Interviewer: How does a nanobody hold on to a site that mixes greasy helical side chains, exposed prolines and flexible lysines? That is the problem posed by the toxin MazF from Yersiniaceae.

The target sequence, possibly one domain of the protein, is: MIEYVPDAGDVVWLRTANGHQVVLVISAQAYNRRVGRMLCCPVTVDLKGYPFEVPLGGDPASAALADQLTSLDWRPRDAQLRGRAEPPALNAVRKLAHVLIG

The starting nanobody is: QVQLQESGGGLVQAGGSLRLSCAASGTLYEIFSMGWYRQAPGKEREFVATINLYGNTGYADSVKGRFTISRDNAKNTVYLQMNSLKPEDTAVYYCAVLDLFGGGGGGIEEYWGQGTQVTVSS

A model of the two together, with the target as the first chain:
Amino acid sequence: MIEYVPDAGDVVWLRTANGHQVVLVISAQAYNRRVGRMLCCPVTVDLKGYPFEVPLGGDPASAALADQLTSLDWRPRDAQLRGRAEPPALNAVRKLAHVLIG
Amino acid sequence: QVQLQESGGGLVQAGGSLRLSCAASGTLYEIFSMGWYRQAPGKEREFVATINLYGNTGYADSVKGRFTISRDNAKNTVYLQMNSLKPEDTAVYYCAVLDLFGGGGGGIEEYWGQGTQVTVSS
């Protein structure tokens, strides 16, 4: 049986001390597998029209917060695949992150 | 200099429709997203709808299913088709754009229109 390894574009549920967090994975699977970490953005269902919200769709509707890029250990957080962002949404998040970082 | 020019507002009966337009002009580099916001008297400005250059759309819960956002990139124009209008939709509607004007240096600028009044009578 092959263990799940997060890949870019995956929408993943992570266990936290206070419940769970939903994130969009940005870094590639090979990096995530080798290092045990991943670069990701939070996903929210509370759409405020913040400029760096990238709509992901879904029910309930959700968005990735493209300016809140972070690195997390995904194994201790029991990462569970919940879905995948469509390519246009992942591309939008990558575009904003790239502009912000350089 | 950048200017956003809204049009299409006005007075309409409940149940009616209006189509808002906002044309962006001036020294724009790459319009990432275009959106609509509204503000009723005595209330905070609230999000209505957004569309980005990849076609992702987002809507406030209060307008989902009734309003449709679209954009014409050749004209740098965003549209808001508003159907099944309610008195609660009465507000000044603003367009906003997020322009990505620099390369990898964080060149990001947000521009706002002056607003157009939408009034929905019962």
């Amino acid at each position: 049986m092959i263990e799940y390894v997060p890949d870019a574009g995956d929408v993943v549920w992570l266990r936290t001390a206070n419940g769970h967090q939903v994130v969009l994975v940005i870094s590639a699977q090979a990096y995530n597998r080798r290092v045990g970490r991943m670069l990701c953005c939070p996903v929210t269902v509370d759409l405020k029209g913040y400029p760096f919200e990238v709509p992901l769709g879904g029910d309930p509707a959700s968005a990735a917060l493209a300016d809140q890029l972070t690195s997390l250990d995904w194994r201790p957080r029991d990462a569970q695949l919940r879905g995948r962002a469509e390519p246009p949404a992942l591309n939008a998040v990558r575009k904003l992150a790239h502009v912000l970082i350089g | 200099q950048v200017q956003l020019q809204e049009s299409g507002g006005g007075l309409v009966q409940a149940g009616g429709s209006l189509r808002l337009s906002c044309a962006a002009s001036g020294t724009l580099y790459e319009i990432f997203s275009m959106g609509w916001y509204r503000q009723a008297p005595g209330k905070e400005r609230e999000f209505v709808a957004t569309i980005n250059l990849y076609g992702n759309t987002g809507y406030a819960d209060s307008v989902k299913g009734r309003f449709t956002i679209s954009r014409d990139n050749a004209k740098n124009t965003v549209y808001l088709q508003m159907n099944s209008l309610k008195p609660e939709d009465t507000a000044v509607y603003y367009c906003a754009v997020l322009d990505l004007f620099g390369g990898g240096g964080g060149g990001i600028e947000e521009y706002w229109g002056q607003g157009t009044q939408v009034t929905v009578s019962s």

Designer: It has to cover the nonpolar surface while accommodating the charges. Every structure and binding outcome here is a computed prediction, with no affinity measurement behind it. Numbering runs sequentially along each chain, without an antibody scheme. Mutations are always in the binder, and the residues they touch are the target's.

At the start, the binder's F32 and Y54 lie against a target helix, where its E30 forms a salt bridge with K95. The binder's framework residues Y37 and F47 meet the target loop around G49, while its CDR3 reaches P51, F52, V99 and L100.

Interviewer: Take F32I with G104Q. F32, in CDR1, rests on A92, K95 and L96, while G104, in CDR3, has no lasting contact.

Designer: The pair is predicted to weaken binding greatly, leaving no reliable pose. Isoleucine may not cover the helix as a flat ring does, but the lost glycine could also matter.

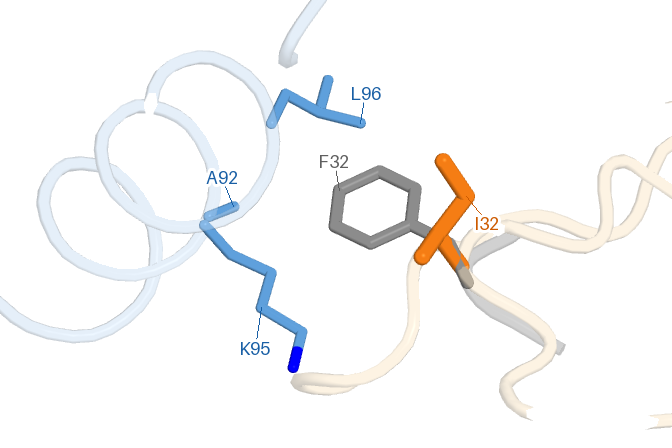
F32I by target A92, K95 and L96, overlaid on the earlier pose, with the old side chain gray, the new one orange and target residues blue. These views use one predicted model apiece and draw its polar contacts as dashes; the text follows the consensus of the predictions, so the two can differ.

Interviewer: What about N56V? This CDR2 asparagine sits against P55, P88 and A89.

Designer: It is a far poorer predicted binder, with no trustworthy placement. Those neighbors are nonpolar, so greasiness alone seems insufficient. Valine branches right beside the backbone, which may suit this spot badly.

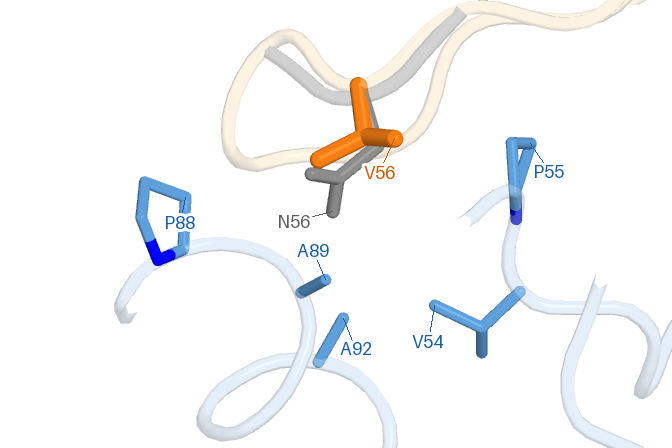
N56V overlaid on the earlier pose, near target V54, P55, P88, A89 and A92.

Interviewer: And F32S with G104T, changing the ring on the helix and the same free glycine?

Designer: The predicted effect is strongly negative, and the docking becomes uncertain. Serine offers little to cover A92 and L96, though again the two mutations cannot be separated.

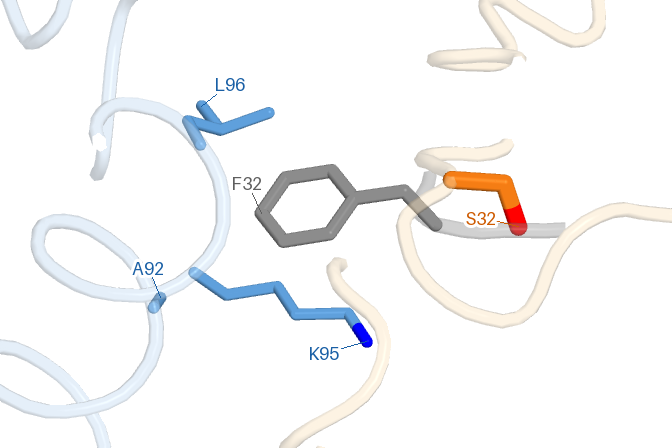
F32S overlaid on the earlier pose, beside target A92, K95 and L96.

Interviewer: Y54L replaces the CDR2 tyrosine lying across P88, N91, A92 and K95. How does it fare?

Designer: It ranks far worse, without a dependable pose. This mutation comes alone, so the tyrosine matters. Its broad ring probably spans the helix turns in a way leucine cannot.

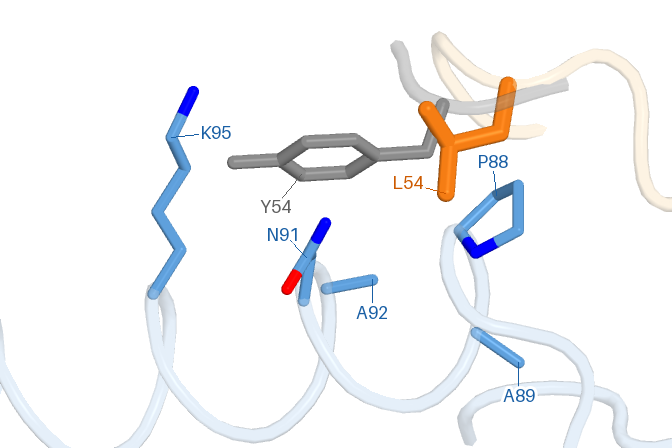
Y54L with target P88, A89, N91, A92 and K95.

Interviewer: Consider G104F and G107Y in CDR3. G104 has no steady partner, and G107 just grazes V99.

Designer: Together they are predicted to destabilize the complex. F104 only brushes G102, and Y107 finds no steady partner. The binder's T50 gains contact with P55, its N56 trades packing on P55 for a hydrogen bond to that backbone, and its F47 leaves K48. The rings seem to cost loop flexibility while burying little.

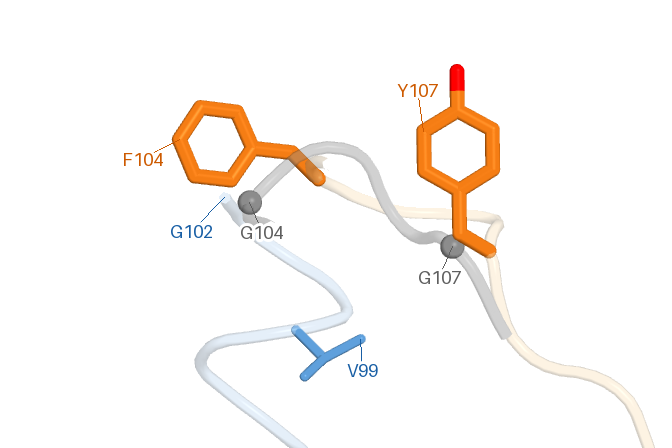
G104F and G107Y with target V99 and G102.

Interviewer: How about E30R, T57G and G106L? E30 pairs with K95, T57 in CDR2 skims P55, and G106 in CDR3 makes a backbone hydrogen bond with V99.

Designer: This mutant ranks far worse and has no credible pose. Arginine would put like charges together at K95, a plausible cause, although either other mutation could disturb a loop.

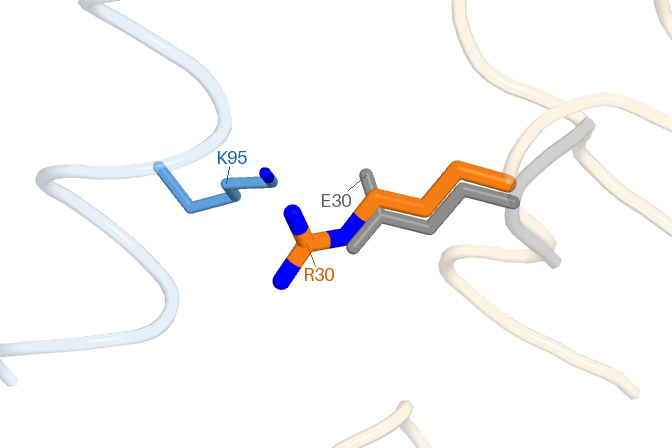
E30R overlaid on the earlier pose, near target K95.

Interviewer: Take N56L with L98F. N56 meets P55, P88 and A89, and L98 in CDR3 meets P51.

Designer: These are predicted to strengthen binding, and the mutant becomes the current lead. Both positions keep their partners, while the binder's Y54 loses P88 and its I108 loses V99 and L100. Leucine branches farther out than valine and may fit the nonpolar patch better, and a phenyl ring can stack on proline. Neither mutation can claim the gain alone.

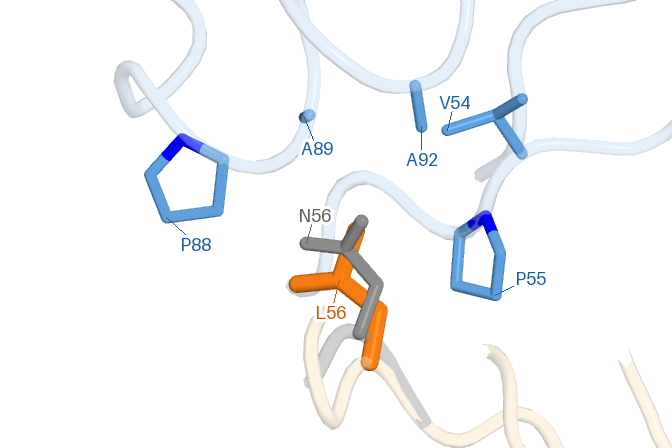
N56L among target V54, P55, P88, A89 and A92.

Interviewer: What do E30Y, F32Y and G58A do to that lead? E30 holds the salt bridge, F32 covers the helix, and G58 in CDR2 lightly touches L47 and P55.

Designer: They make a much poorer predicted binder. Y30 has no stable contact, and Y32 leaves the helix, only grazing P51. A58 settles on P55, and packing on G49 passes from the binder's Y37 to its T50. Losing both CDR1 holds on the helix is the likeliest explanation.

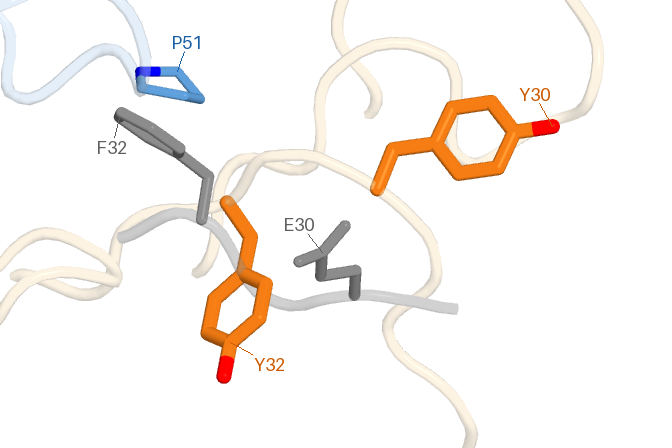
F32Y and E30Y with target P51, the old binder overlaid on the new pose.

Interviewer: And I108F? In the current lead, this CDR3 isoleucine leans on F52.

Designer: The predicted effect is positive, so it is carried forward. F108 touches F52 and the target's L100, while the binder's F98 gains F52 and its L53 gains K95. The ring appears to complete an aromatic cluster around the target's F52.

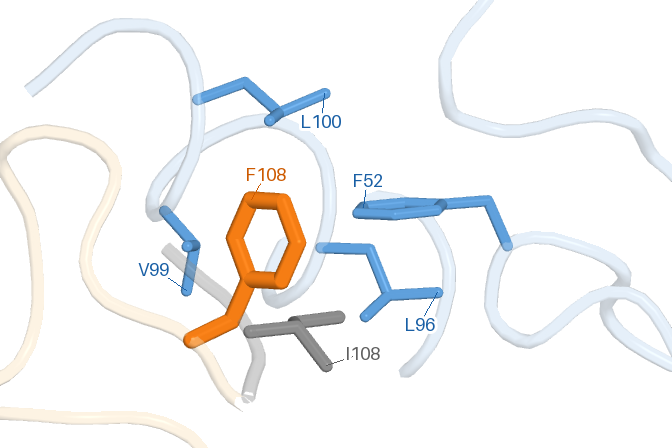
I108F with target F52, L96, V99 and L100.

Interviewer: Consider T50Q, G104P and E110I. T50 in CDR2 brushes P55, G104 is unengaged, and E110 in CDR3 brushes P51.

Designer: The ranking is about the same, and the current lead stays. Q50 skims the target's G49, Y50 and E53, P104 stays free, I110 rests on P51, and the binder's F98 reaches L96. The added contacts bring no evident gain, and they do not reveal why.

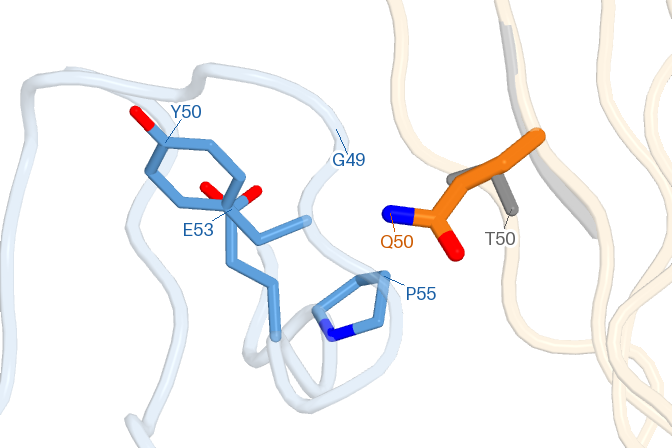
T50Q near target G49, Y50, E53 and P55.

Interviewer: What of Y59R, where the CDR2 tyrosine has only a glancing contact with L47?

Designer: Predicted binding is essentially unchanged, so it is not kept. Arginine touches L47 just as lightly, suggesting that this position lies at the rim.

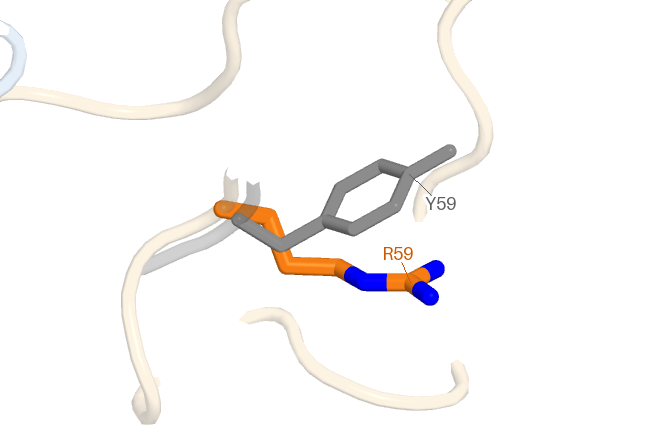
Y59R, with no target residue close enough to draw.

Interviewer: I31V shortens a CDR1 residue with no regular target contact. What happens?

Designer: The predicted effect is neutral, and the current lead stands. Valine is equally unengaged. The binder's L53 loses K95, a contact that apparently contributes little.

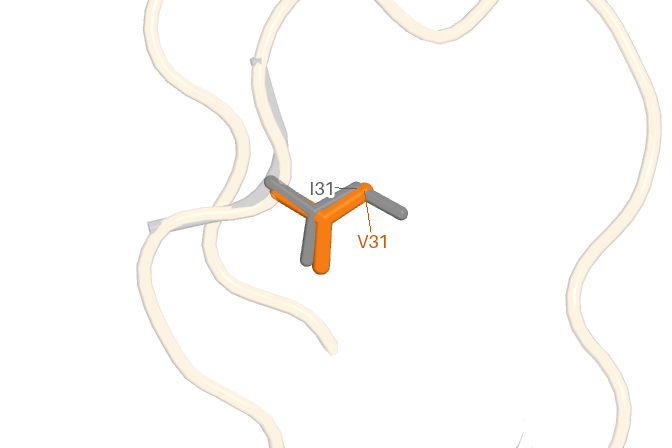
I31V, with no target residue within drawing range.

Interviewer: Take E30W, L56Y and F98M. E30 pairs with K95, L56 covers P55, P88 and A89, and F98 lies on P51 and F52.

Designer: The combination is predicted to destabilize the complex severely, and no convincing pose emerges. It removes the salt bridge, may crowd the proline patch and takes a ring away from F52. Any of these could be responsible.

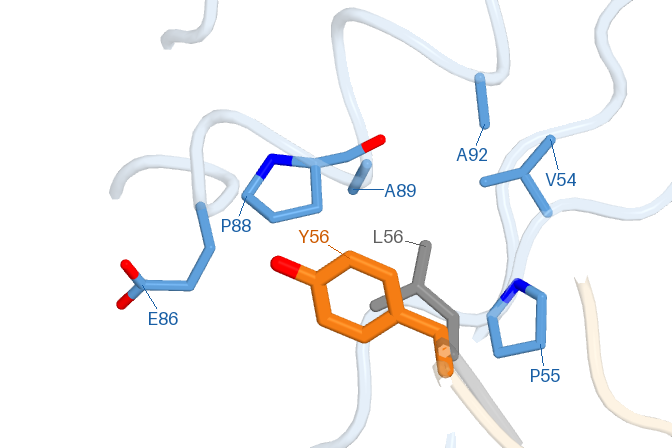
L56Y overlaid on the earlier pose, with target V54, P55, E86, P88, A89 and A92.

Interviewer: How about L53I, G58A and E110Q? L53 in CDR2 contacts K95, G58 grazes P55, and E110 grazes P51.

Designer: This is a better predicted binder, and all three enter the current lead. I53 has no steady contact, A58 presses on P55, and Q110 still only grazes P51. The added methyl group may fill a small gap beside the proline, though it is not tested alone. Its presence here also suggests that the CDR1 mutations caused the earlier loss involving G58A.

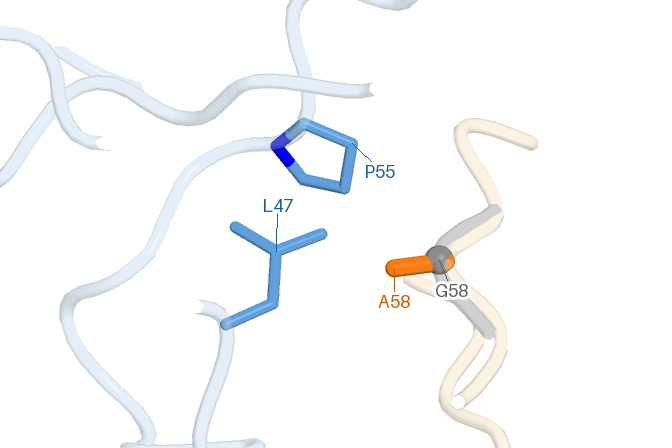
G58A beside target L47 and P55.

Interviewer: Consider A58G, F98A and G106S. A58 sits on P55, F98 on P51 and F52, and G106 by now only skims V99.

Designer: The mutant ranks far worse. G58 merely brushes L47 and P55, A98 keeps P51 but loses F52, and S106 has no lasting partner. The binder's F101 gains V99 and its F108 gains P51, while its L100 loses L96. Stripping nonpolar bulk probably leaves gaps that these shifts cannot fill.

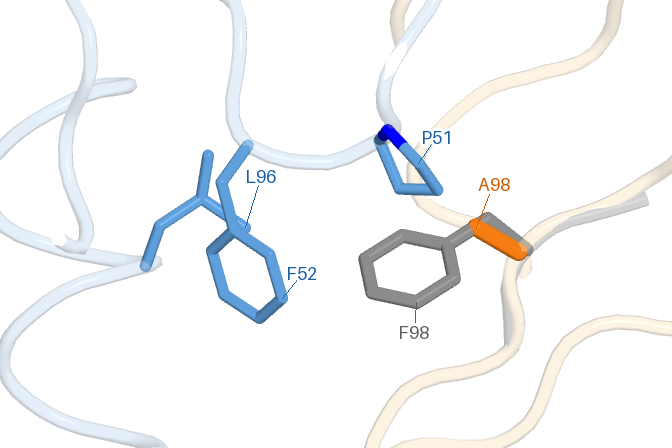
F98A with target P51, F52 and L96.

Interviewer: And L56G with F108Q? L56 covers P55, P88 and A89, and F108 lies against F52.

Designer: A large weakening of binding is predicted, with no reliable placement. Glycine would leave one nonpolar patch bare and glutamine would bring a polar amide to another, so either could contribute.

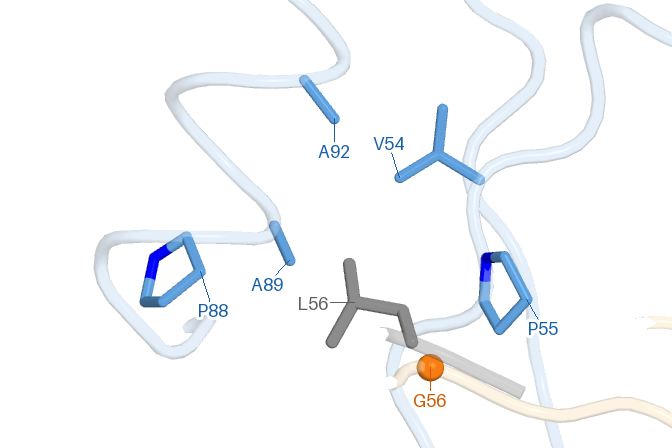
L56G overlaid on the earlier pose, with target V54, P55, P88, A89 and A92.

Interviewer: F98L and F108I restore two starting residues. Both rings touch F52, and F98 also touches P51. What is the result?

Designer: The predicted effect is negative. L98 keeps only P51, I108 touches F52, V99 and the target's L100, and the binder's L100 loses L96. Although isoleucine reaches more neighbors, aromatic packing around F52 seems to be worth more.

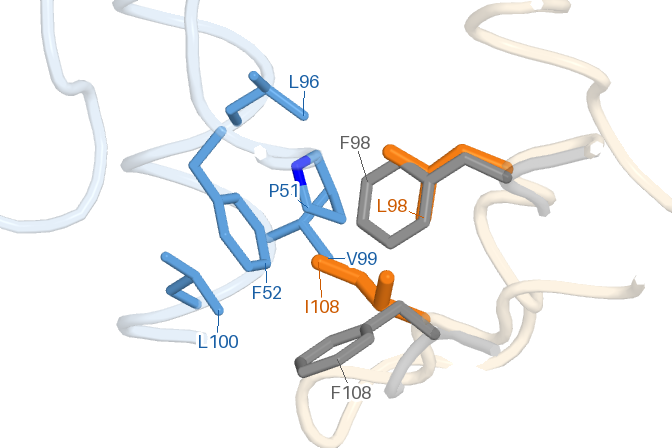
F108I and F98L with target P51, F52, L96, V99 and L100.

Interviewer: Which design comes out best overall?

Designer: The one carrying L53I, N56L, G58A, L98F, I108F and E110Q. It ranks far better than the start, and its predicted interface is confident.

Its sequence is: QVQLQESGGGLVQAGGSLRLSCAASGTLYEIFSMGWYRQAPGKEREFVATINIYGLTAYADSVKGRFTISRDNAKNTVYLQMNSLKPEDTAVYYCAVFDLFGGGGGGFEQYWGQGTQVTVSS

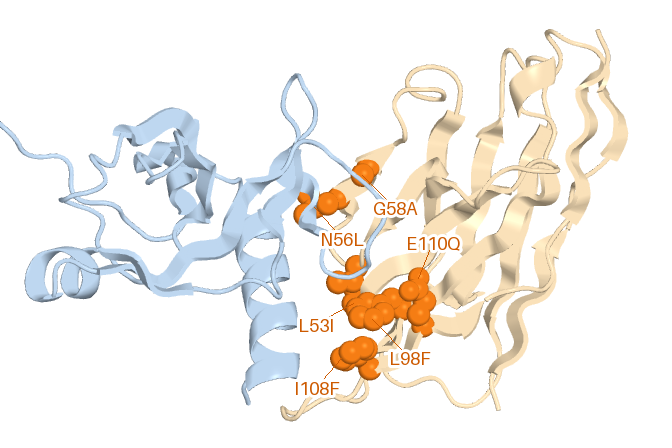
The whole final complex, with the target pale blue, the binder pale orange and side chains that differ from the start as orange spheres.

Interviewer: So what does this target want from a binder?

Designer: The predictions favor rings at binder positions 32 and 54 against the helix bearing A92 and K95, with an acid at 30 for that lysine. The evidence is cleanest for Y54, since the other two change only alongside further mutations. They favor leucine at 56 over the target's P55, P88 and A89, probably helped by alanine at 58, and phenylalanines at 98 and 108 around the target's F52. The binder's Y37, F47 and L100 stay in contact, but their alternatives are untested.

The predictions argue against valine at 56 and leucine at 54. They also suggest avoiding shrunken or polar replacements on the nonpolar patches, a positive charge facing K95, and bulky rings in the CDR3 glycine run. The substitutions tried at binder positions 31 and 59 make little predicted difference.